# Side-chain replacements in a nanobody against a CopG domain protein

The starting design is a 123-residue nanobody modelled against a mostly helical surface of a ribbon-helix-helix CopG domain-containing protein from Verrucomicrobiota. All structures and binding outcomes here are computed, not measured.

Target sequence: MTEHEQLVQLCVGLGSPQAQAEIMAKQLAKRVDQLAATRGISRVEAMRHLLEVLVKGRMGEGPDGSGAQ

Starting nanobody: DVQLVESGGGLVQAGGSLRLSCAASGFPISTASMYWGRQAPGKGREWVSGISADGRETYYASSVKGRFTISRDNAKNTLYLQMNNLKPEDTALYYCATILVTEGPGVTVGQYWGQGTQVTVSS

Predicted complex (target, then binder):
């Protein structure tokens, strides 16, 4: 399973519709690369930070998980 | 294998308290962000609380802020949710979760969830 496919499945698991999850996965990977380069940290560390931010932003979203992306 | 097992649920009167536990195995919780979610009957899943991998930041849904406290004990590899001033709308299946990120060609991301523990708050 590719990184993109894993990130799509993650975004769907967080409540995003499939089509939006595809877009979010590409944007997330790009931000991971940018953060890793900017801060001189590994992609693993950058991904961990960005996924924490993503879940933090979804705290208290309603039953359908359709809040702002 | 990663495994998350919740306990501490039960029936409690409104205004009461419960402490949930989540025993983790297969990874050190000190290396991962940990989360609590809940699912009320007939509704989708809701993220309730989280704690950062280094344990320095905690996060809460506005509906539980000030009433719930997330904590962990790294030595016991266990996550906790202290729930105070419980309300009937807190009735749900509560589960802990993590998102593990590991080295791979790029990165490898896995989502893991416990089976949950039932909390029922009567009026």
């Amino acid at each position: 399973m590719t990184e993109h496919e894993q990130l799509v499945q993650l975004c769907v698991g967080l409540g995003s519709p499939q089509a939006q999850a595809e877009i979010m996965a590409k944007q997330l990977a790009k931000r991971v690369d940018q953060l890793a380069a900017t801060r001189g940290i590994s992609r693993v560390e950058a991904m961990r930070h960005l996924l924490e931010v993503l879940v933090k932003g979804r705290m208290g979203e309603g039953p359908d998980g359709s809040g702002a992306q | 294998d990663v495994q998350l097992v919740e306990s501490g649920g039960g029936l409690v009167q409104a205004g009461g308290s419960l402490r949930l536990s989540c025993a983790a195995s297969g990874f050190p919780i000190s290396t991962a962000s940990m989360y609590w979610g809940r699912q009320a009957p007939g509704k989708g899943r809701e993220w309730v609380s989280g704690i950062s991998a280094d344990g320095r930041e905690t996060y809460y849904a506005s509906s539980v802020k000030g009433r719930f406290t997330i904590s962990r004990d790294n030595a016991k590899n266990t996550l906790y949710l202290q729930m105070n001033n419980l309300k009937p709308e807190d009735t749900a299946l509560y589960y802990c979760a993590t998102i593990l990120v590991t080295e791979g060609p790029g990165v490898t991301v896995g989502q893991y969830w416990g089976q949950g523990t039932q909390v029922t708050v009567s009026s």

Numbering runs sequentially along each chain, without an antibody scheme. In CDR3, binder I99 and Q111 rest on target L10, while binder V101 and V107 lie against target V44 and M47. Binder Y35, W47 and Y59 gather around target M59, and binder S33 hydrogen-bonds to target E52. Each trial is ranked against the parent, the best design up to that point.

## Trial 1: I99M and T108Y

Given I99M and T108Y, the binder is predicted to bind worse. In the parent's CDR3, I99 rests on target L10 and T108 grazes target Q6. The variant has no reliable pose, so its contacts cannot explain the loss.

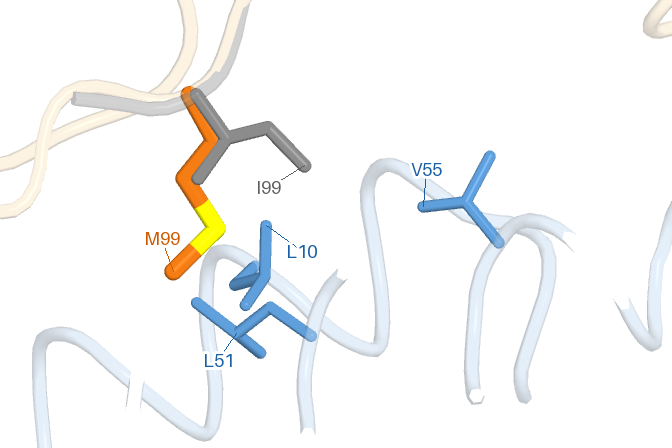
I99M laid onto the parent's pose near target L10, L51 and V55, with the old side chain gray, the new one orange and target residues blue. These views use one predicted model apiece and draw its polar contacts as dashes; the text goes by what most predictions agree on, which may be fewer bonds.

## Trial 2: S52V and A53R

S52V and A53R leave the nanobody a stronger predicted binder. Both CDR2 positions start out only brushing target E52. Binder V52 now packs against it, while binder R53 makes a backbone hydrogen bond to it and a salt bridge to target E45. The arginine also lies along target R48, where the new contacts plausibly outweigh repulsion between like charges. Both replacements are carried forward.

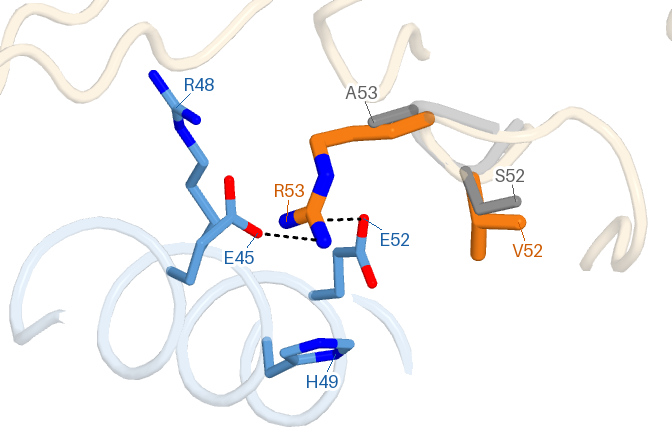
A53R and S52V beside target E45, R48, H49 and E52.

## Trial 3: S33K and R53Q

The pair S33K and R53Q is worth a look, because it severely impairs predicted binding. It removes the CDR1 serine that bonds to target E52 and the arginine that pairs with target E45. Either loss could matter, but the variant cannot be placed with confidence.

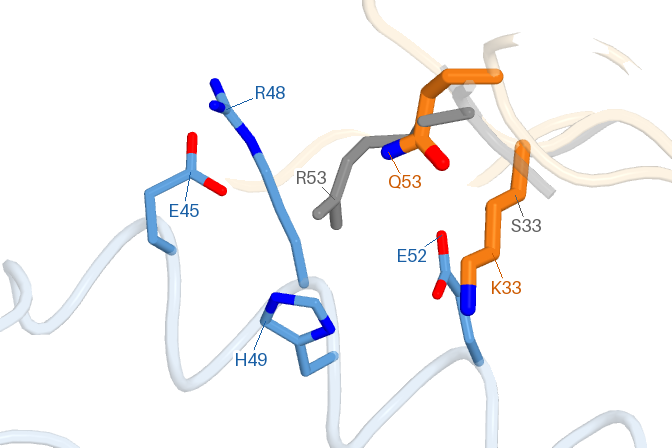
R53Q and S33K laid onto the parent's pose near target E45, R48, H49 and E52.

## Trial 4: Y59P

If Y59P is applied, predicted binding goes down sharply. The parent's CDR2 tyrosine lies against target K56 and M59, and no dependable pose emerges without it. Proline removes the aromatic surface and may also distort the backbone.

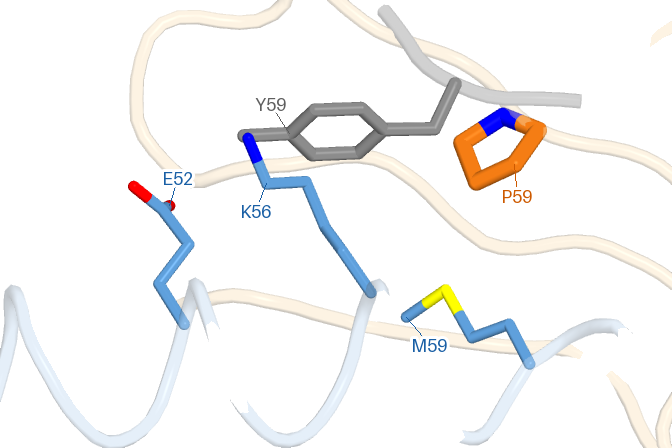
Y59P beside target E52, K56 and M59.

## Trial 5: R53K and Q111L

With R53K and Q111L, the binder is expected to bind about as well as before. Binder K53 loses the salt bridge to target E45 yet stays near the positive target R48. Binder L111 keeps the contact with target L10 and adds target G13. A loss and a gain may be cancelling, and the parent stays.

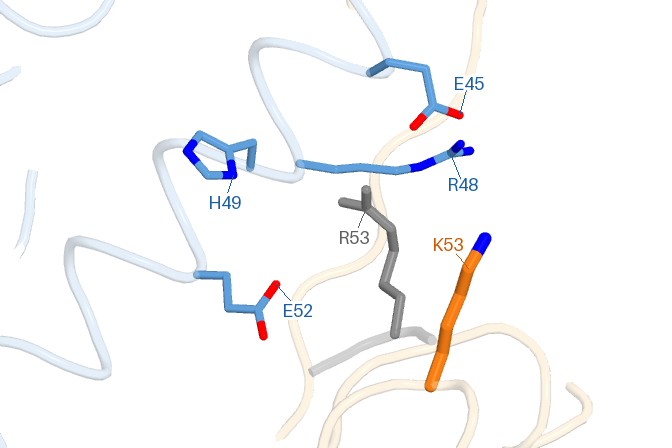
R53K beside target E45, R48, H49 and E52.

## Trial 6: S33H and V101W

S33H and V101W leave a far weaker predicted binder. In the parent, S33 bonds to target E52 and V101 fits among target V44, M47 and R48. The larger rings may crowd these sites, though there is no trustworthy pose to confirm it.

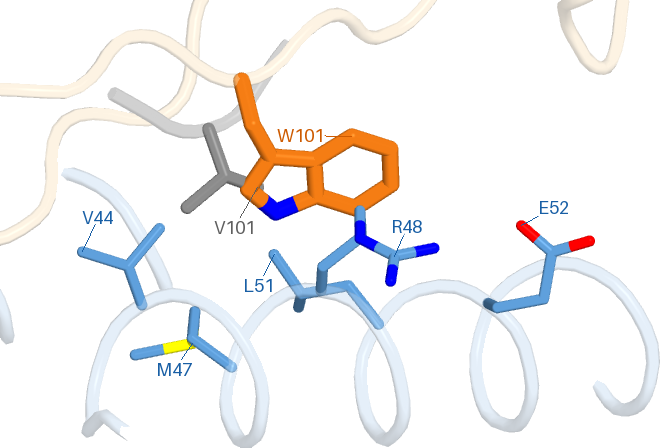
V101W beside target V44, M47, R48, L51 and E52.

## Trial 7: V101I and T108H

V101I with T108H deserves a look, because it impairs predicted binding. Binder I101 trades target V44 for L51, binder H108 gains a hydrogen bond to target Q6, and framework K43 reaches target P63. These mostly added contacts do not explain the decline.

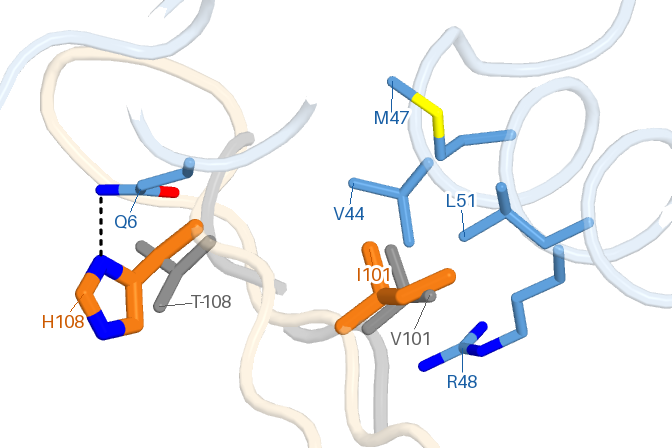
V101I and T108H beside target Q6, V44, M47, R48 and L51.

## Trial 8: Y35F and G106K

If Y35F and G106K are applied, binding is expected to drop. In CDR1, F35 keeps target V55 and adds M59. In CDR3, G106 skims target E3, whereas K106 finds no steady partner. Binder W47 and A61 lose touch with target R58 and M59, respectively, which suggests a shifted fit.

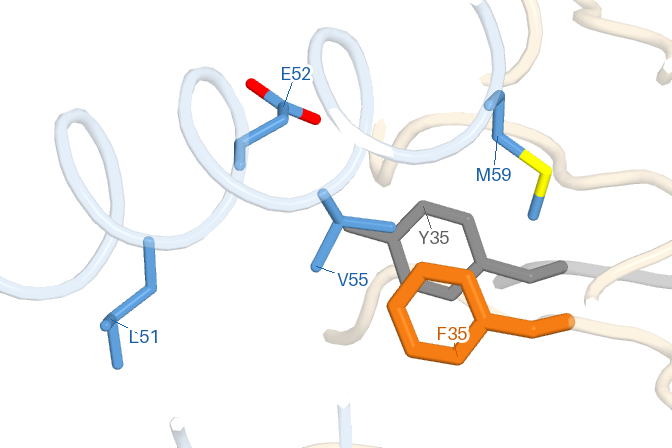
Y35F beside target L51, E52, V55 and M59.

## Trial 9: E103D and V109I

Given E103D and V109I in CDR3, the binder is predicted to bind far worse. Binder D103 still meets target V44, and binder I109 keeps its backbone bond to target Q6 while packing against target Q6, L7, M47 and L51. These local contacts do not explain the fall, although binder W47, R53 and A61 each lose some packing elsewhere.

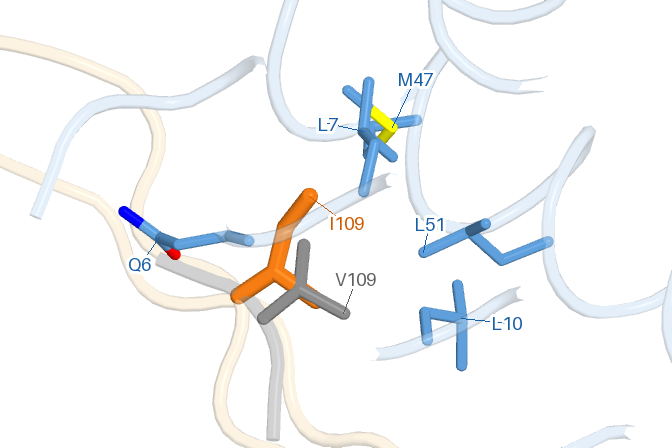
V109I beside target Q6, L7, L10, M47 and L51.

## Trial 10: Y59Q and T108N

Y59Q and T108N make the nanobody a much weaker predicted binder, with no reliable pose. Binder T108 only grazes target Q6, whereas binder Y59 covers target K56 and M59. Losing the ring is the likelier cause, in line with Y59P, but this pair does not isolate it.

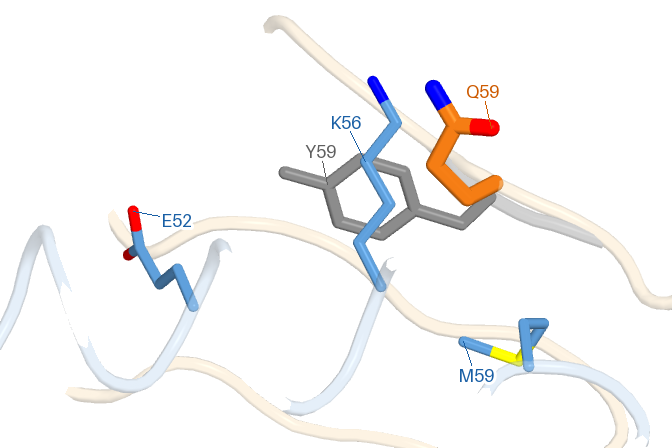
Y59Q laid onto the parent's pose near target E52, K56 and M59.

## Trial 11: Q111L

Q111L is worth a look, because it improves predicted binding. The CDR3 glutamine rests on target L10, and leucine extends that contact to target G13. A nonpolar side chain probably suits this patch, where glycine leaves the helix surface open. Q111L is carried forward, and its gain suggests that R53K is a cost in trial 5.

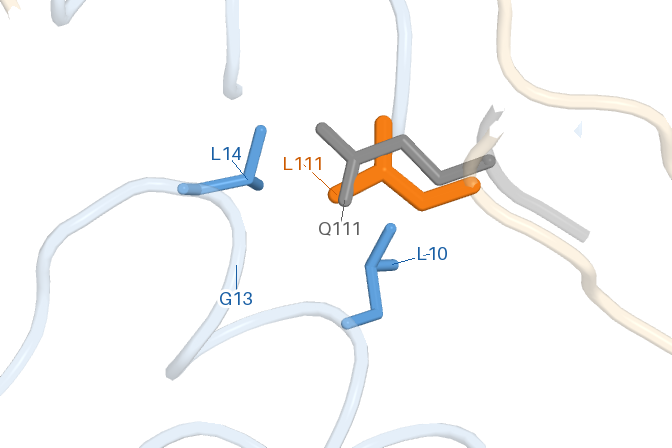
Q111L beside target L10, G13 and L14.

## Trial 12: R53Y and Y59D

If R53Y and Y59D are applied, predicted binding falls steeply. In this parent, R53 forms salt bridges with both target E45 and E52, and Y59 lies on target K56 and M59. The variant has no convincing pose, plausibly because it gives up both the positive charge and that aromatic contact.

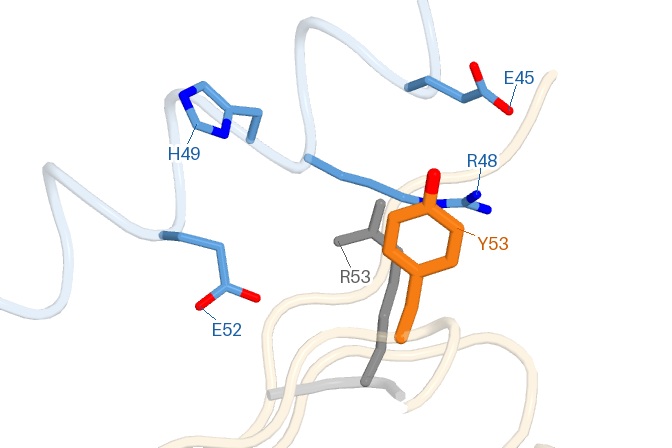
R53Y beside target E45, R48, H49 and E52.

## Trial 13: V107I and V109I

With V107I and V109I, the binder is predicted to bind better. Binder I107 keeps target R43 and V44, releases M47 and gains a backbone hydrogen bond to Q6. Binder I109 keeps target Q6 and M47 and exchanges L10 for L7. The larger side chains may fill the space between the helices better, even though binder V101 loses target V44.

Both replacements are carried forward. Since V109I also appears in trial 9, suspicion there falls on E103D, although the surrounding sequence differs.

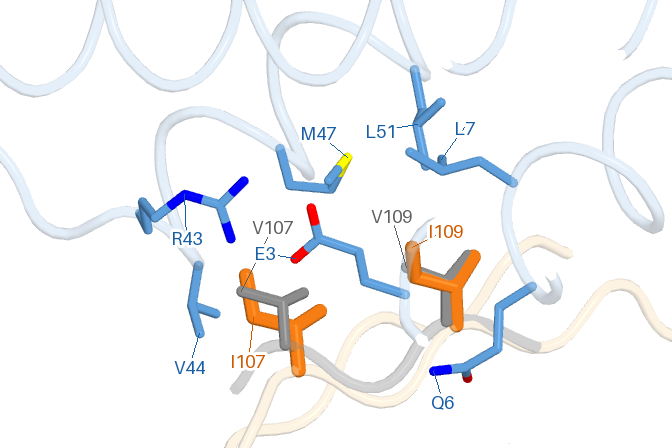
V109I and V107I beside target E3, Q6, L7, R43, V44, M47 and L51.

## Trial 14: Y35R and I107W

Y35R and I107W leave a far weaker predicted binder. Binder R35 still touches target V55, but brings a charge to a nonpolar contact. Binder W107 leaves target V44 and spreads onto E3, L7, V32 and M47. Binder S33 and R53 each lose a contact with target E52, so the added bulk or charge may displace the nanobody.

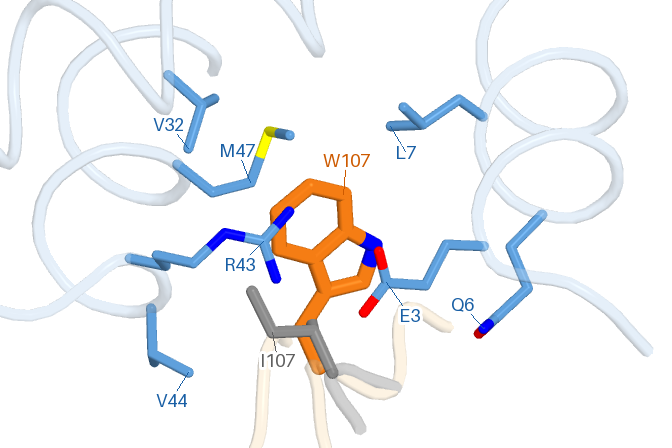
I107W beside target E3, Q6, L7, V32, R43, V44 and M47.

## Trial 15: G50Y and R53K

G50Y with R53K deserves a look, because it greatly impairs predicted binding. In CDR2, G50 hardly reaches target M59, while Y50 packs against it and hydrogen-bonds to target K56. However, binder K53 lacks the arginine's salt bridges, and binder W47 loses target V55. Lost charge pairing and crowding by the new ring may both contribute.

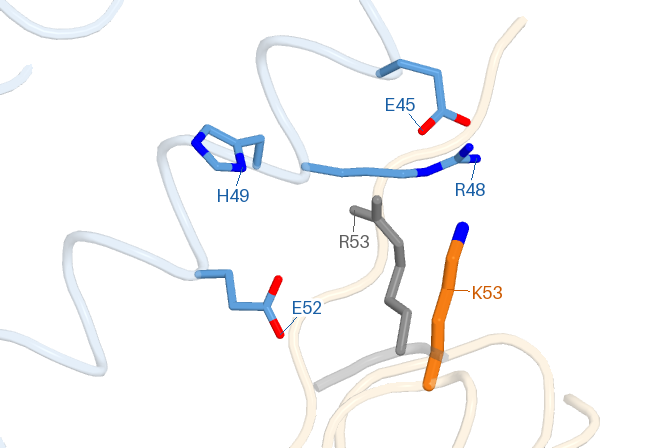
R53K beside target E45, R48, H49 and E52.

## Trial 16: R53D

If R53D is applied, predicted binding goes down. The binder's arginine bridges target E45 and E52, whereas aspartate makes no lasting contact. A short, negative side chain is presumably a poor match for these glutamates.

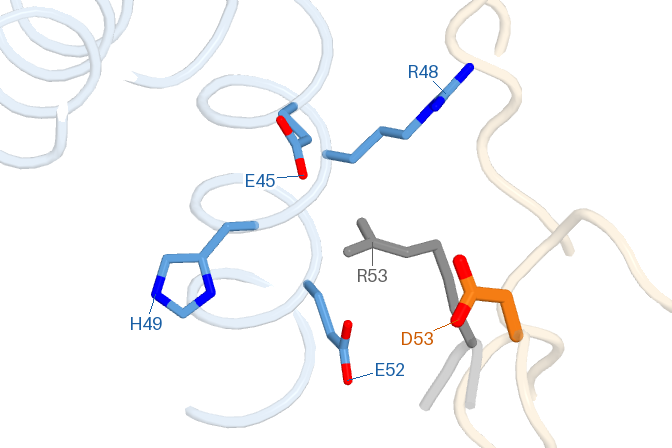
R53D beside target E45, R48, H49 and E52.

## Trial 17: Y35K and I109V

Given Y35K and I109V, the binder is expected to bind worse. Binder K35 stays on target V55, binder V109 moves from target L7 back to L10, and binder R53 loses its salt bridge to target E45. Either the new charge or the smaller CDR3 side chain could be responsible, and the parent stays.

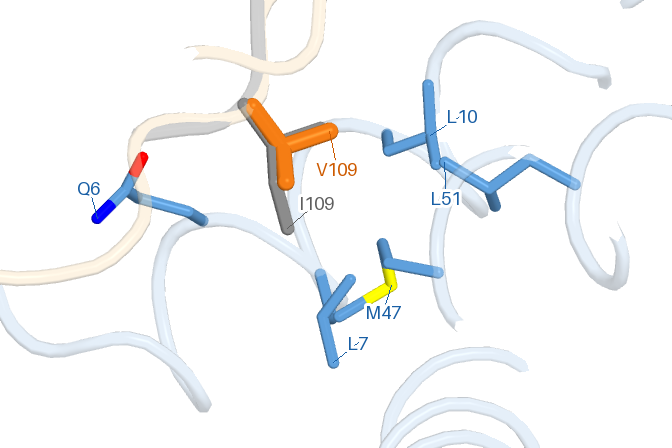
I109V beside target Q6, L7, L10, M47 and L51.

## What the predictions favor

The top-ranked design carries S52V, A53R, V107I, V109I and Q111L. It is predicted to bind far better than the start, and its interface is modelled with moderate confidence.

Final nanobody: DVQLVESGGGLVQAGGSLRLSCAASGFPISTASMYWGRQAPGKGREWVSGIVRDGRETYYASSVKGRFTISRDNAKNTLYLQMNNLKPEDTALYYCATILVTEGPGITIGLYWGQGTQVTVSS

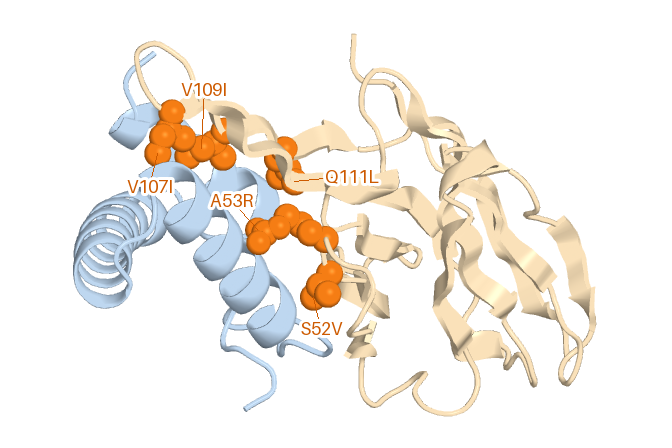
The whole final complex, with the target pale blue, the binder pale orange and side chains that differ from the start as orange spheres.

At the target's charged patch, the predictions favor arginine at binder position 53, reaching target E45 and E52, with binder S33 and V52 also engaging target E52. Lysine does not reproduce those salt bridges.

Along CDR3, they favor medium-sized aliphatic side chains. Binder I99 and L111 cover target L10, while binder V101, I107 and I109 line the surface around target L7, V44 and M47, supported by backbone hydrogen bonds to target Q6 and R48. Around target V55, K56 and M59, they favor keeping the binder's aromatic Y35, W47 and Y59.

The clearest things to avoid in the binder are proline at 59 and aspartate at 53. Tryptophan at 101 or 107, larger residues at 33 or 50, positive charge at 35 and aspartate at 103 also accompany weaker predicted binding, though each appears only alongside another replacement. Extra contacts alone are a poor guide, since several lower-ranked variants gain them in one place while losing others elsewhere.